# Editing a minibinder against tRNA-specific adenosine deaminase

The target is tRNA-specific adenosine deaminase from Phycisphaerae.

Target sequence: MTNTATDTDRTMMQRALKLATDAGASGEVPVGAVVYETASGIVLGEGVNRREIDRDPAAHAEFIAIQQACRSIGDWRLNHCSLAVTLEPCPMCAGLIVNARIGRVVYGCDDPKAGACRSLFGLTTDPRLNHRVELIPGVLAEPAAELLRAFFKDRRQRSADRPRPPTDHPPE

Starting binder: GLGMTAEEYKKLFEKQKKEFFRRMEDHLKEIESEEERERERRKWEKAFENGKKMYLNLLKEIQREERR

Every structure here is predicted, and every binding outcome is computed from those structures rather than measured.

## Candidate 1: M54I

Problem: The starting binder is the first template, the best design so far. What does M54I do in its second helix?

Solution: With M54I, computed binding holds about level, and the template keeps methionine. Isoleucine still lies against target V43, L44 and E46, though it loses the contact with G45 and a backbone hydrogen bond to R15. A hydrophobic side chain of similar size seems an adequate substitute.

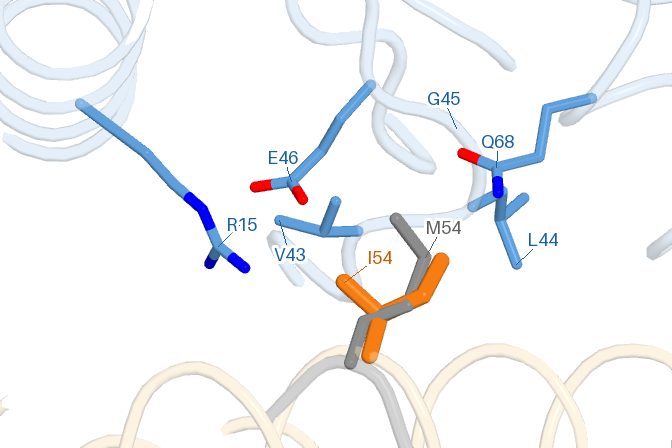
M54I beside target R15, V43, L44, G45 and E46, with the old side chain gray, the new one orange and target residues blue. These views use one predicted model apiece and draw its polar contacts as dashes; the text follows the consensus of the predictions, so the two can differ.

## Candidate 2: F20H

Problem: What follows from F20H in the binder's first helix?

Solution: F20H sends computed binding sharply down. Phenylalanine rests against target E37, S40 and I42, whereas the histidine variant cannot be placed reliably. A smaller, more polar ring probably covers the hydrophobic I42 less well.

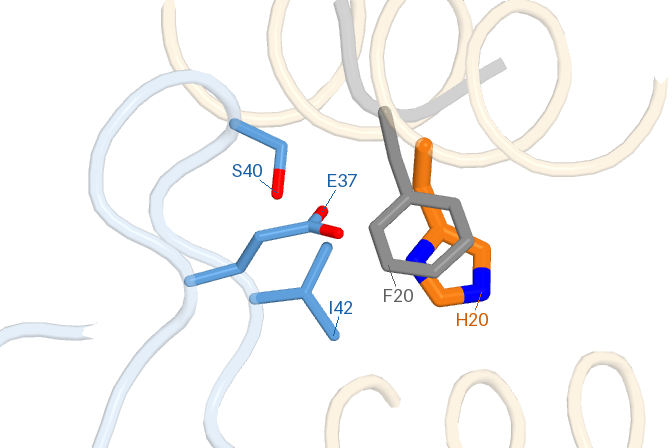
F20H with target E37, S40 and I42.

## Candidate 3: L2K

Problem: How does L2K, in the binder's opening loop, fare?

Solution: Computed binding goes far down with L2K. Leucine lies along target R15, and lysine leaves the binding arrangement uncertain. Its positive charge may be repelled by the arginine.

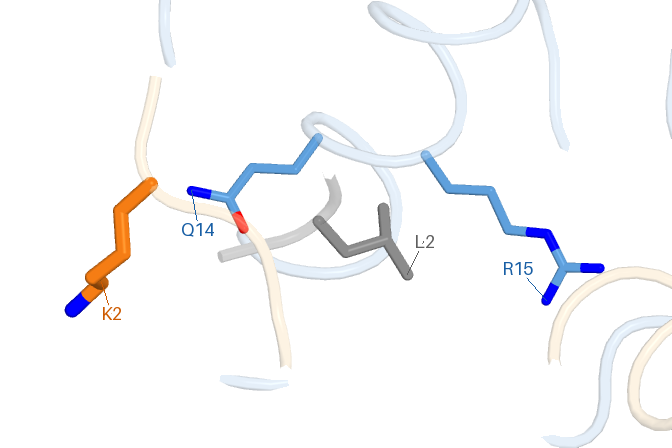
L2K laid onto the template's pose, near target Q14 and R15.

## Candidate 4: A47M

Problem: What is the effect of A47M in the second helix?

Solution: A47M brings computed binding down. Alanine touches target I73, and its backbone hydrogen-bonds to that of target S72. No dependable complex emerges with methionine, which may be too long for so close an approach.

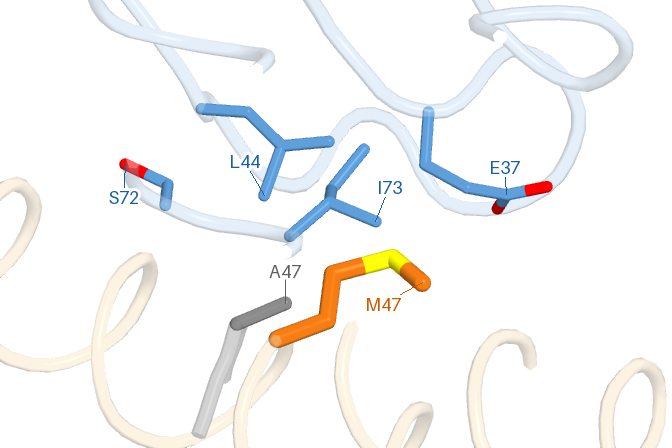
A47M among target E37, L44, S72 and I73.

## Candidate 5: M54F

Problem: What happens when M54F puts a ring on the second helix?

Solution: Under M54F, computed binding goes down steeply. Methionine fits along the target strand from V43 to E46, but the variant has no clear placement. A rigid ring may not fit where methionine and isoleucine do.

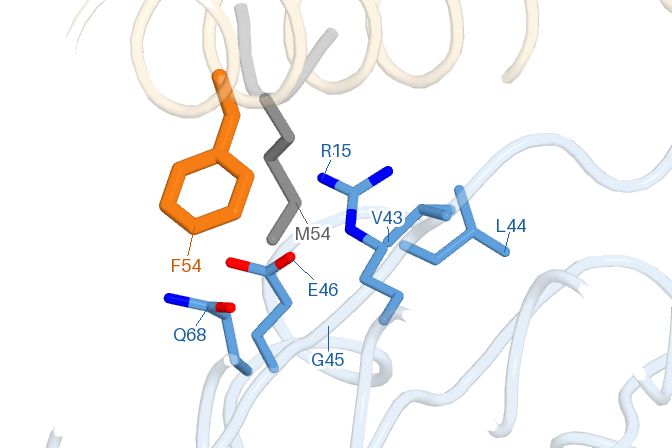
M54F laid onto the template's pose, by target V43, L44, G45 and E46.

## Candidate 6: E19V

Problem: How does the design respond to E19V in the first helix?

Solution: Computed binding goes up with E19V, and the edit joins the template. Both side chains touch target A39 and S40, so the partners are unchanged. Valine plausibly suits this small, uncharged patch of loop better than a carboxylate that prefers water.

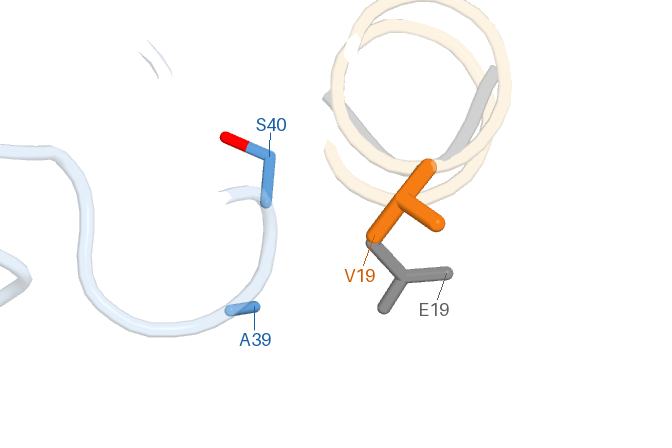
E19V next to target A39 and S40.

## Candidate 7: F48R

Problem: What does F48R do in the second helix?

Solution: F48R drives computed binding far down. Phenylalanine meets target I42, and with arginine the prediction settles on no trustworthy complex. The likely cause is a charge placed against a hydrophobic side chain.

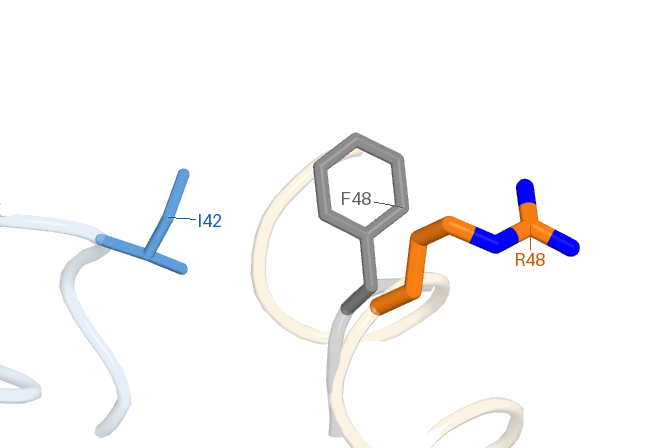
F48R laid onto the template's pose, with target I42.

## Candidate 8: L58I

Problem: L58I moves a side-chain branch in the second helix. What results?

Solution: L58I takes computed binding up and is carried forward. Leucine touches target R15 and K18, while isoleucine keeps only R15. Elsewhere, binder E61 gains a salt bridge to target R15, binder L2 reaches target T11, and binder W44 meets target H80.

In exchange, binder Y9 and M54 lose their hydrogen bonds to target R15, and binder E61 stops packing against target K18. The benefit may come from this wider resettling.

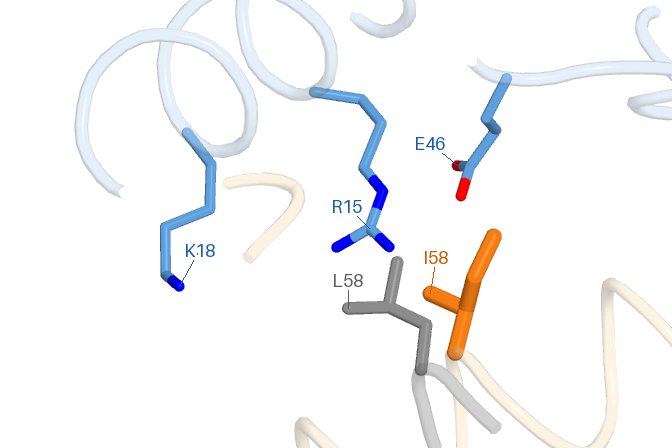
L58I with target R15, K18 and E46.

## Candidate 9: V19Q

Problem: How does V19Q in the first helix compare with the template?

Solution: With V19Q, computed binding goes down. Glutamine keeps target S40 but loses A39, and binder W44 parts from target H80. Like glutamate, it may be too long and polar for this patch.

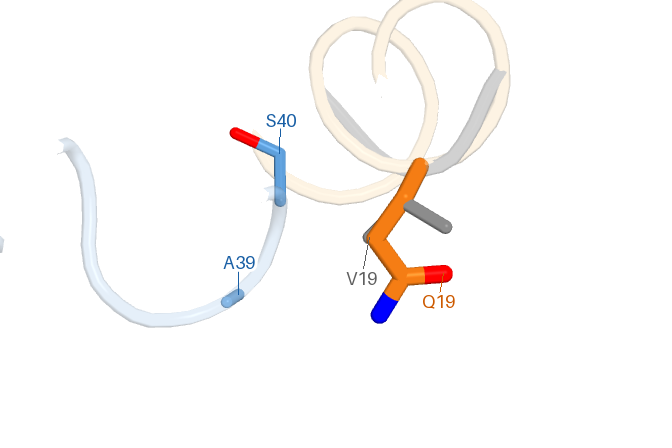
V19Q beside target A39 and S40.

## Candidate 10: L2N

Problem: What comes of L2N in the opening loop?

Solution: L2N moves computed binding down. Leucine lies against target T11 and R15, whereas asparagine finds no lasting partner; binder W44 also leaves target H80. Asparagine is neutral, so lost hydrophobic packing appears costly even without repulsion.

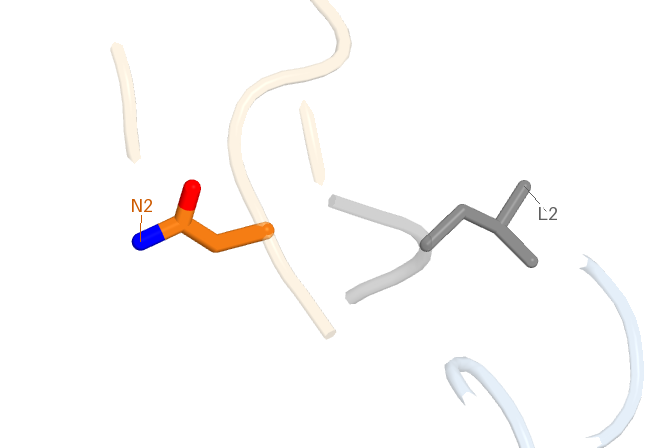
L2N with the old binder laid onto the new pose, and no target residue near enough to draw.

## Candidate 11: H27S

Problem: What does H27S change in the first helix?

Solution: Computed binding is essentially unchanged by H27S, so the template stays. Histidine only grazes target H80, and serine makes no consistent contact, suggesting a peripheral position. Binder W44 loses target H80 here too, so that loss alone is unlikely to explain the declines of other candidates.

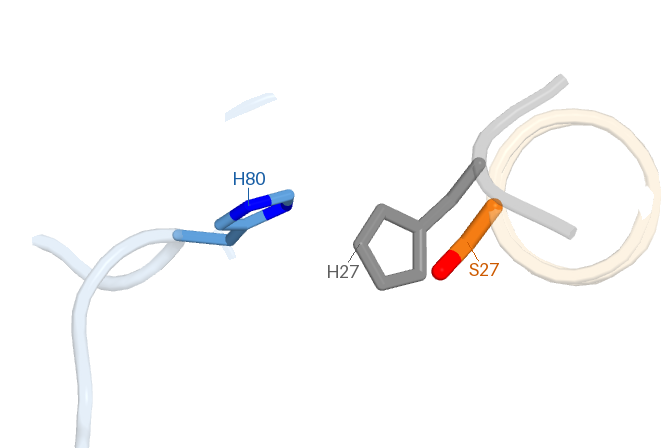
H27S near target H80.

## Candidate 12: Q16A

Problem: Where does Q16A, in the first helix, take the design?

Solution: Q16A pulls computed binding a long way down. Glutamine spans target S40, G41 and I42 and hydrogen-bonds to the G41 backbone. Alanine has neither that reach nor the amide, which may be why its complex is poorly defined.

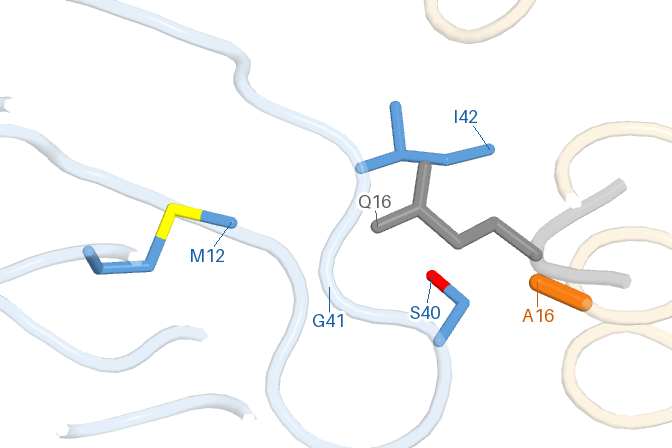
Q16A laid onto the template's pose, with target M12, S40, G41 and I42.

## Candidate 13: L2Y

Problem: What happens with L2Y in the opening loop?

Solution: Computed binding goes down heavily with L2Y. Tyrosine retains target R15 but loses T11, and binder W44 separates from target H80. Together with lysine and asparagine, this suggests a need for leucine's shape as well as its nonpolar surface.

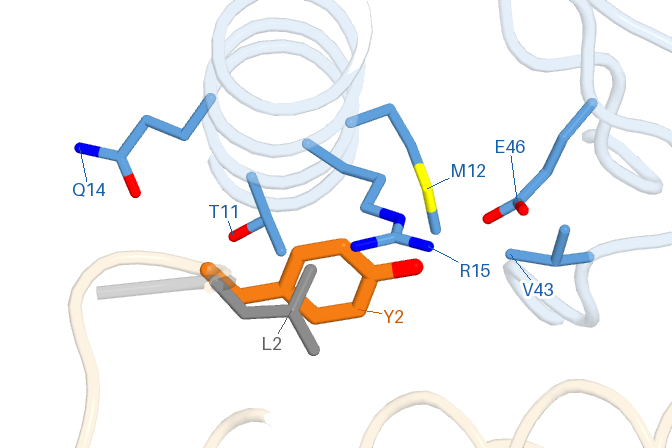
L2Y among target T11, M12, Q14 and R15.

## Candidate 14: K43H

Problem: How does K43H in the second helix fare?

Solution: After K43H, computed binding is sharply down. Lysine lies against target I73 and D75 and forms a salt bridge with D75, despite the positive target R77 nearby. Histidine merely brushes target I73 and G74. Shorter and mostly neutral, it probably cannot replace the charge pair.

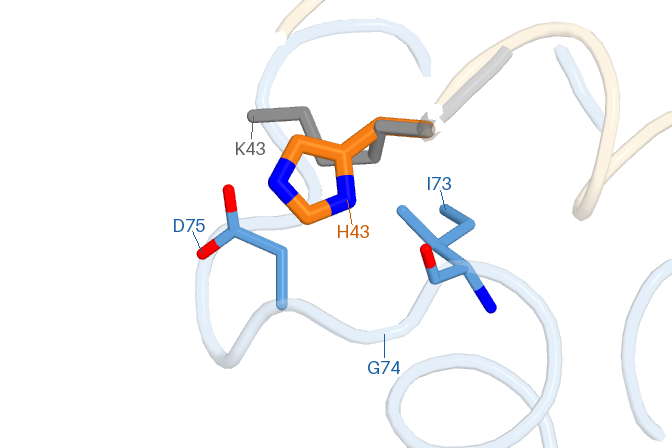
K43H with target I73, G74 and D75.

## Candidate 15: F20N

Problem: What does an amide do in the first helix, with F20N?

Solution: F20N takes computed binding far down. Phenylalanine's packing against target E37, S40 and I42 gives way to an uncertain complex. As with histidine, a polar group seems a poor replacement for the broad hydrophobic face.

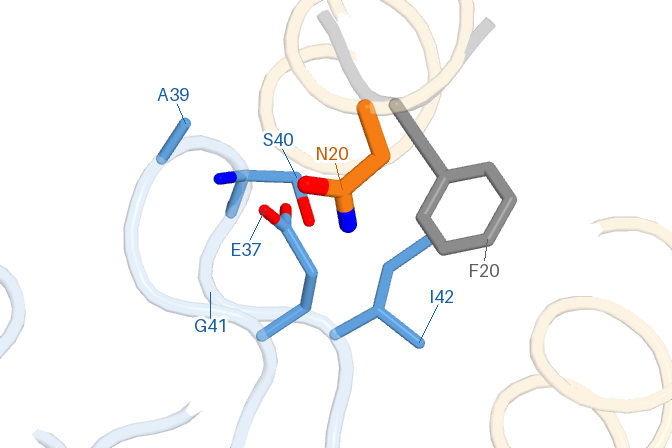
F20N laid onto the template's pose, by target E37, S40 and I42.

## Candidate 16: M54G

Problem: What is the result of M54G in the second helix?

Solution: Computed binding goes steeply down with M54G. In this template, methionine covers target V43, G45, E46 and Q68; the glycine variant has no reliable placement. Removing the side chain presumably uncovers that surface and may also loosen the helix.

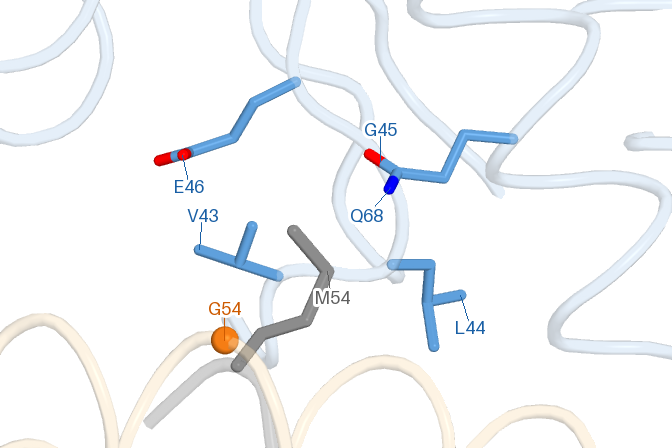
M54G laid onto the template's pose, with target V43, G45, E46 and Q68.

## Candidate 17: F20S

Problem: How does the first helix take F20S?

Solution: With F20S, computed binding goes down by a wide margin. No convincing arrangement replaces the ring's contacts with target E37, S40 and I42. Every substitute tried here is both smaller and more polar, so either property could be responsible.

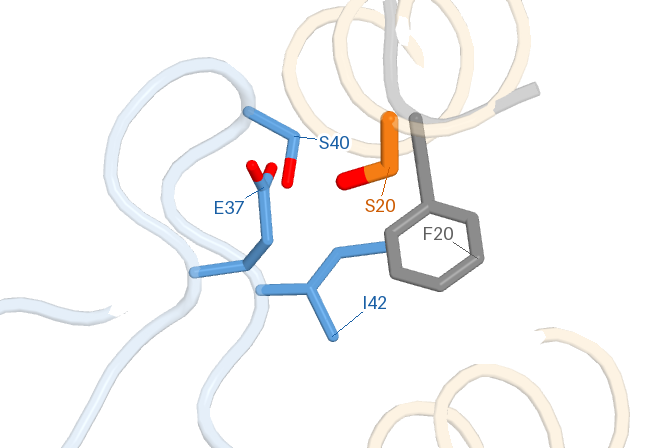
F20S laid onto the template's pose, beside target E37, S40 and I42.

## Candidate 18: A47T

Problem: What follows from A47T in the second helix?

Solution: A47T sends computed binding up and enters the template. Threonine keeps alanine's contact with target I73 and adds L44. Binder R23 gains a salt bridge to target E37, and binder I58 reaches target V43 and E46, while binder F13 and W44 lose target I42 and H80, respectively. A short branch may fill a space too tight for methionine.

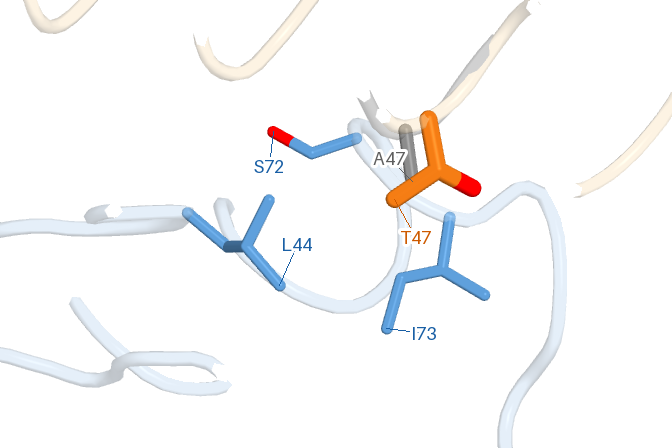
A47T with target L44, S72 and I73.

## Candidate 19: K43E

Problem: What does the charge reversal K43E do in the second helix?

Solution: Computed binding goes far down with K43E. Lysine pairs with target D75, and with glutamate the binder's position becomes doubtful. Repulsion from D75 probably outweighs any attraction to target R77.

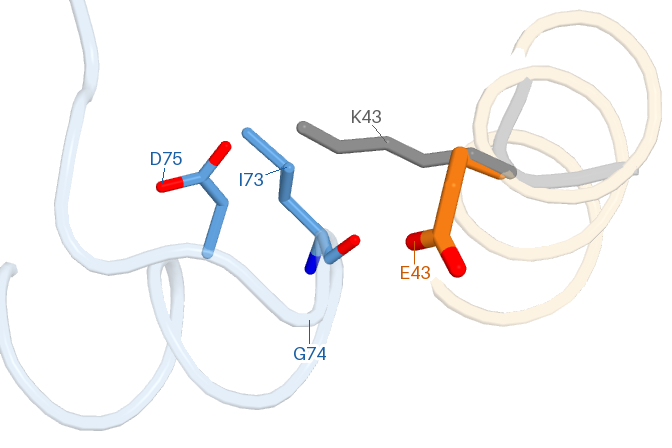
K43E laid onto the template's pose, near target I73, G74 and D75.

## The final design: E19V/A47T/L58I

The best design carries E19V/A47T/L58I. Its computed binding is far above that of the start, and its interface is predicted with confidence.

Final sequence: GLGMTAEEYKKLFEKQKKVFFRRMEDHLKEIESEEERERERRKWEKTFENGKKMYLNILKEIQREERR

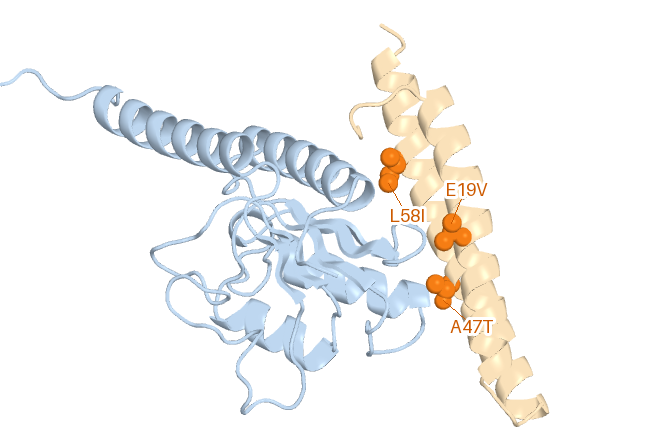
The whole final complex, with the target pale blue, the binder pale orange and the side chains changed by E19V/A47T/L58I as orange spheres.

## What this target wants from a binder

Around the target loop from A39 to I42, the predictions favor hydrophobic cover with a polar anchor: binder F20 and F48 against target I42, a compact V19 against target A39 and S40, and binder Q16 bonded to the target G41 backbone.

Along the neighboring strand and helices, they favor closely sized side chains. That means threonine at binder position 47, methionine or isoleucine at 54, isoleucine at 58 and leucine at 2.

They also favor a positive binder K43 opposite target D75. Binder R23, E61 and E65 form modelled salt bridges with target E37, R15 and K18, respectively, though no edit tests them.

The binder changes predicted to weaken binding are smaller polar residues at 20, arginine at 48, long polar residues at 19, alanine at 16, methionine at 47, phenylalanine or glycine at 54, and every replacement tried for L2 or K43.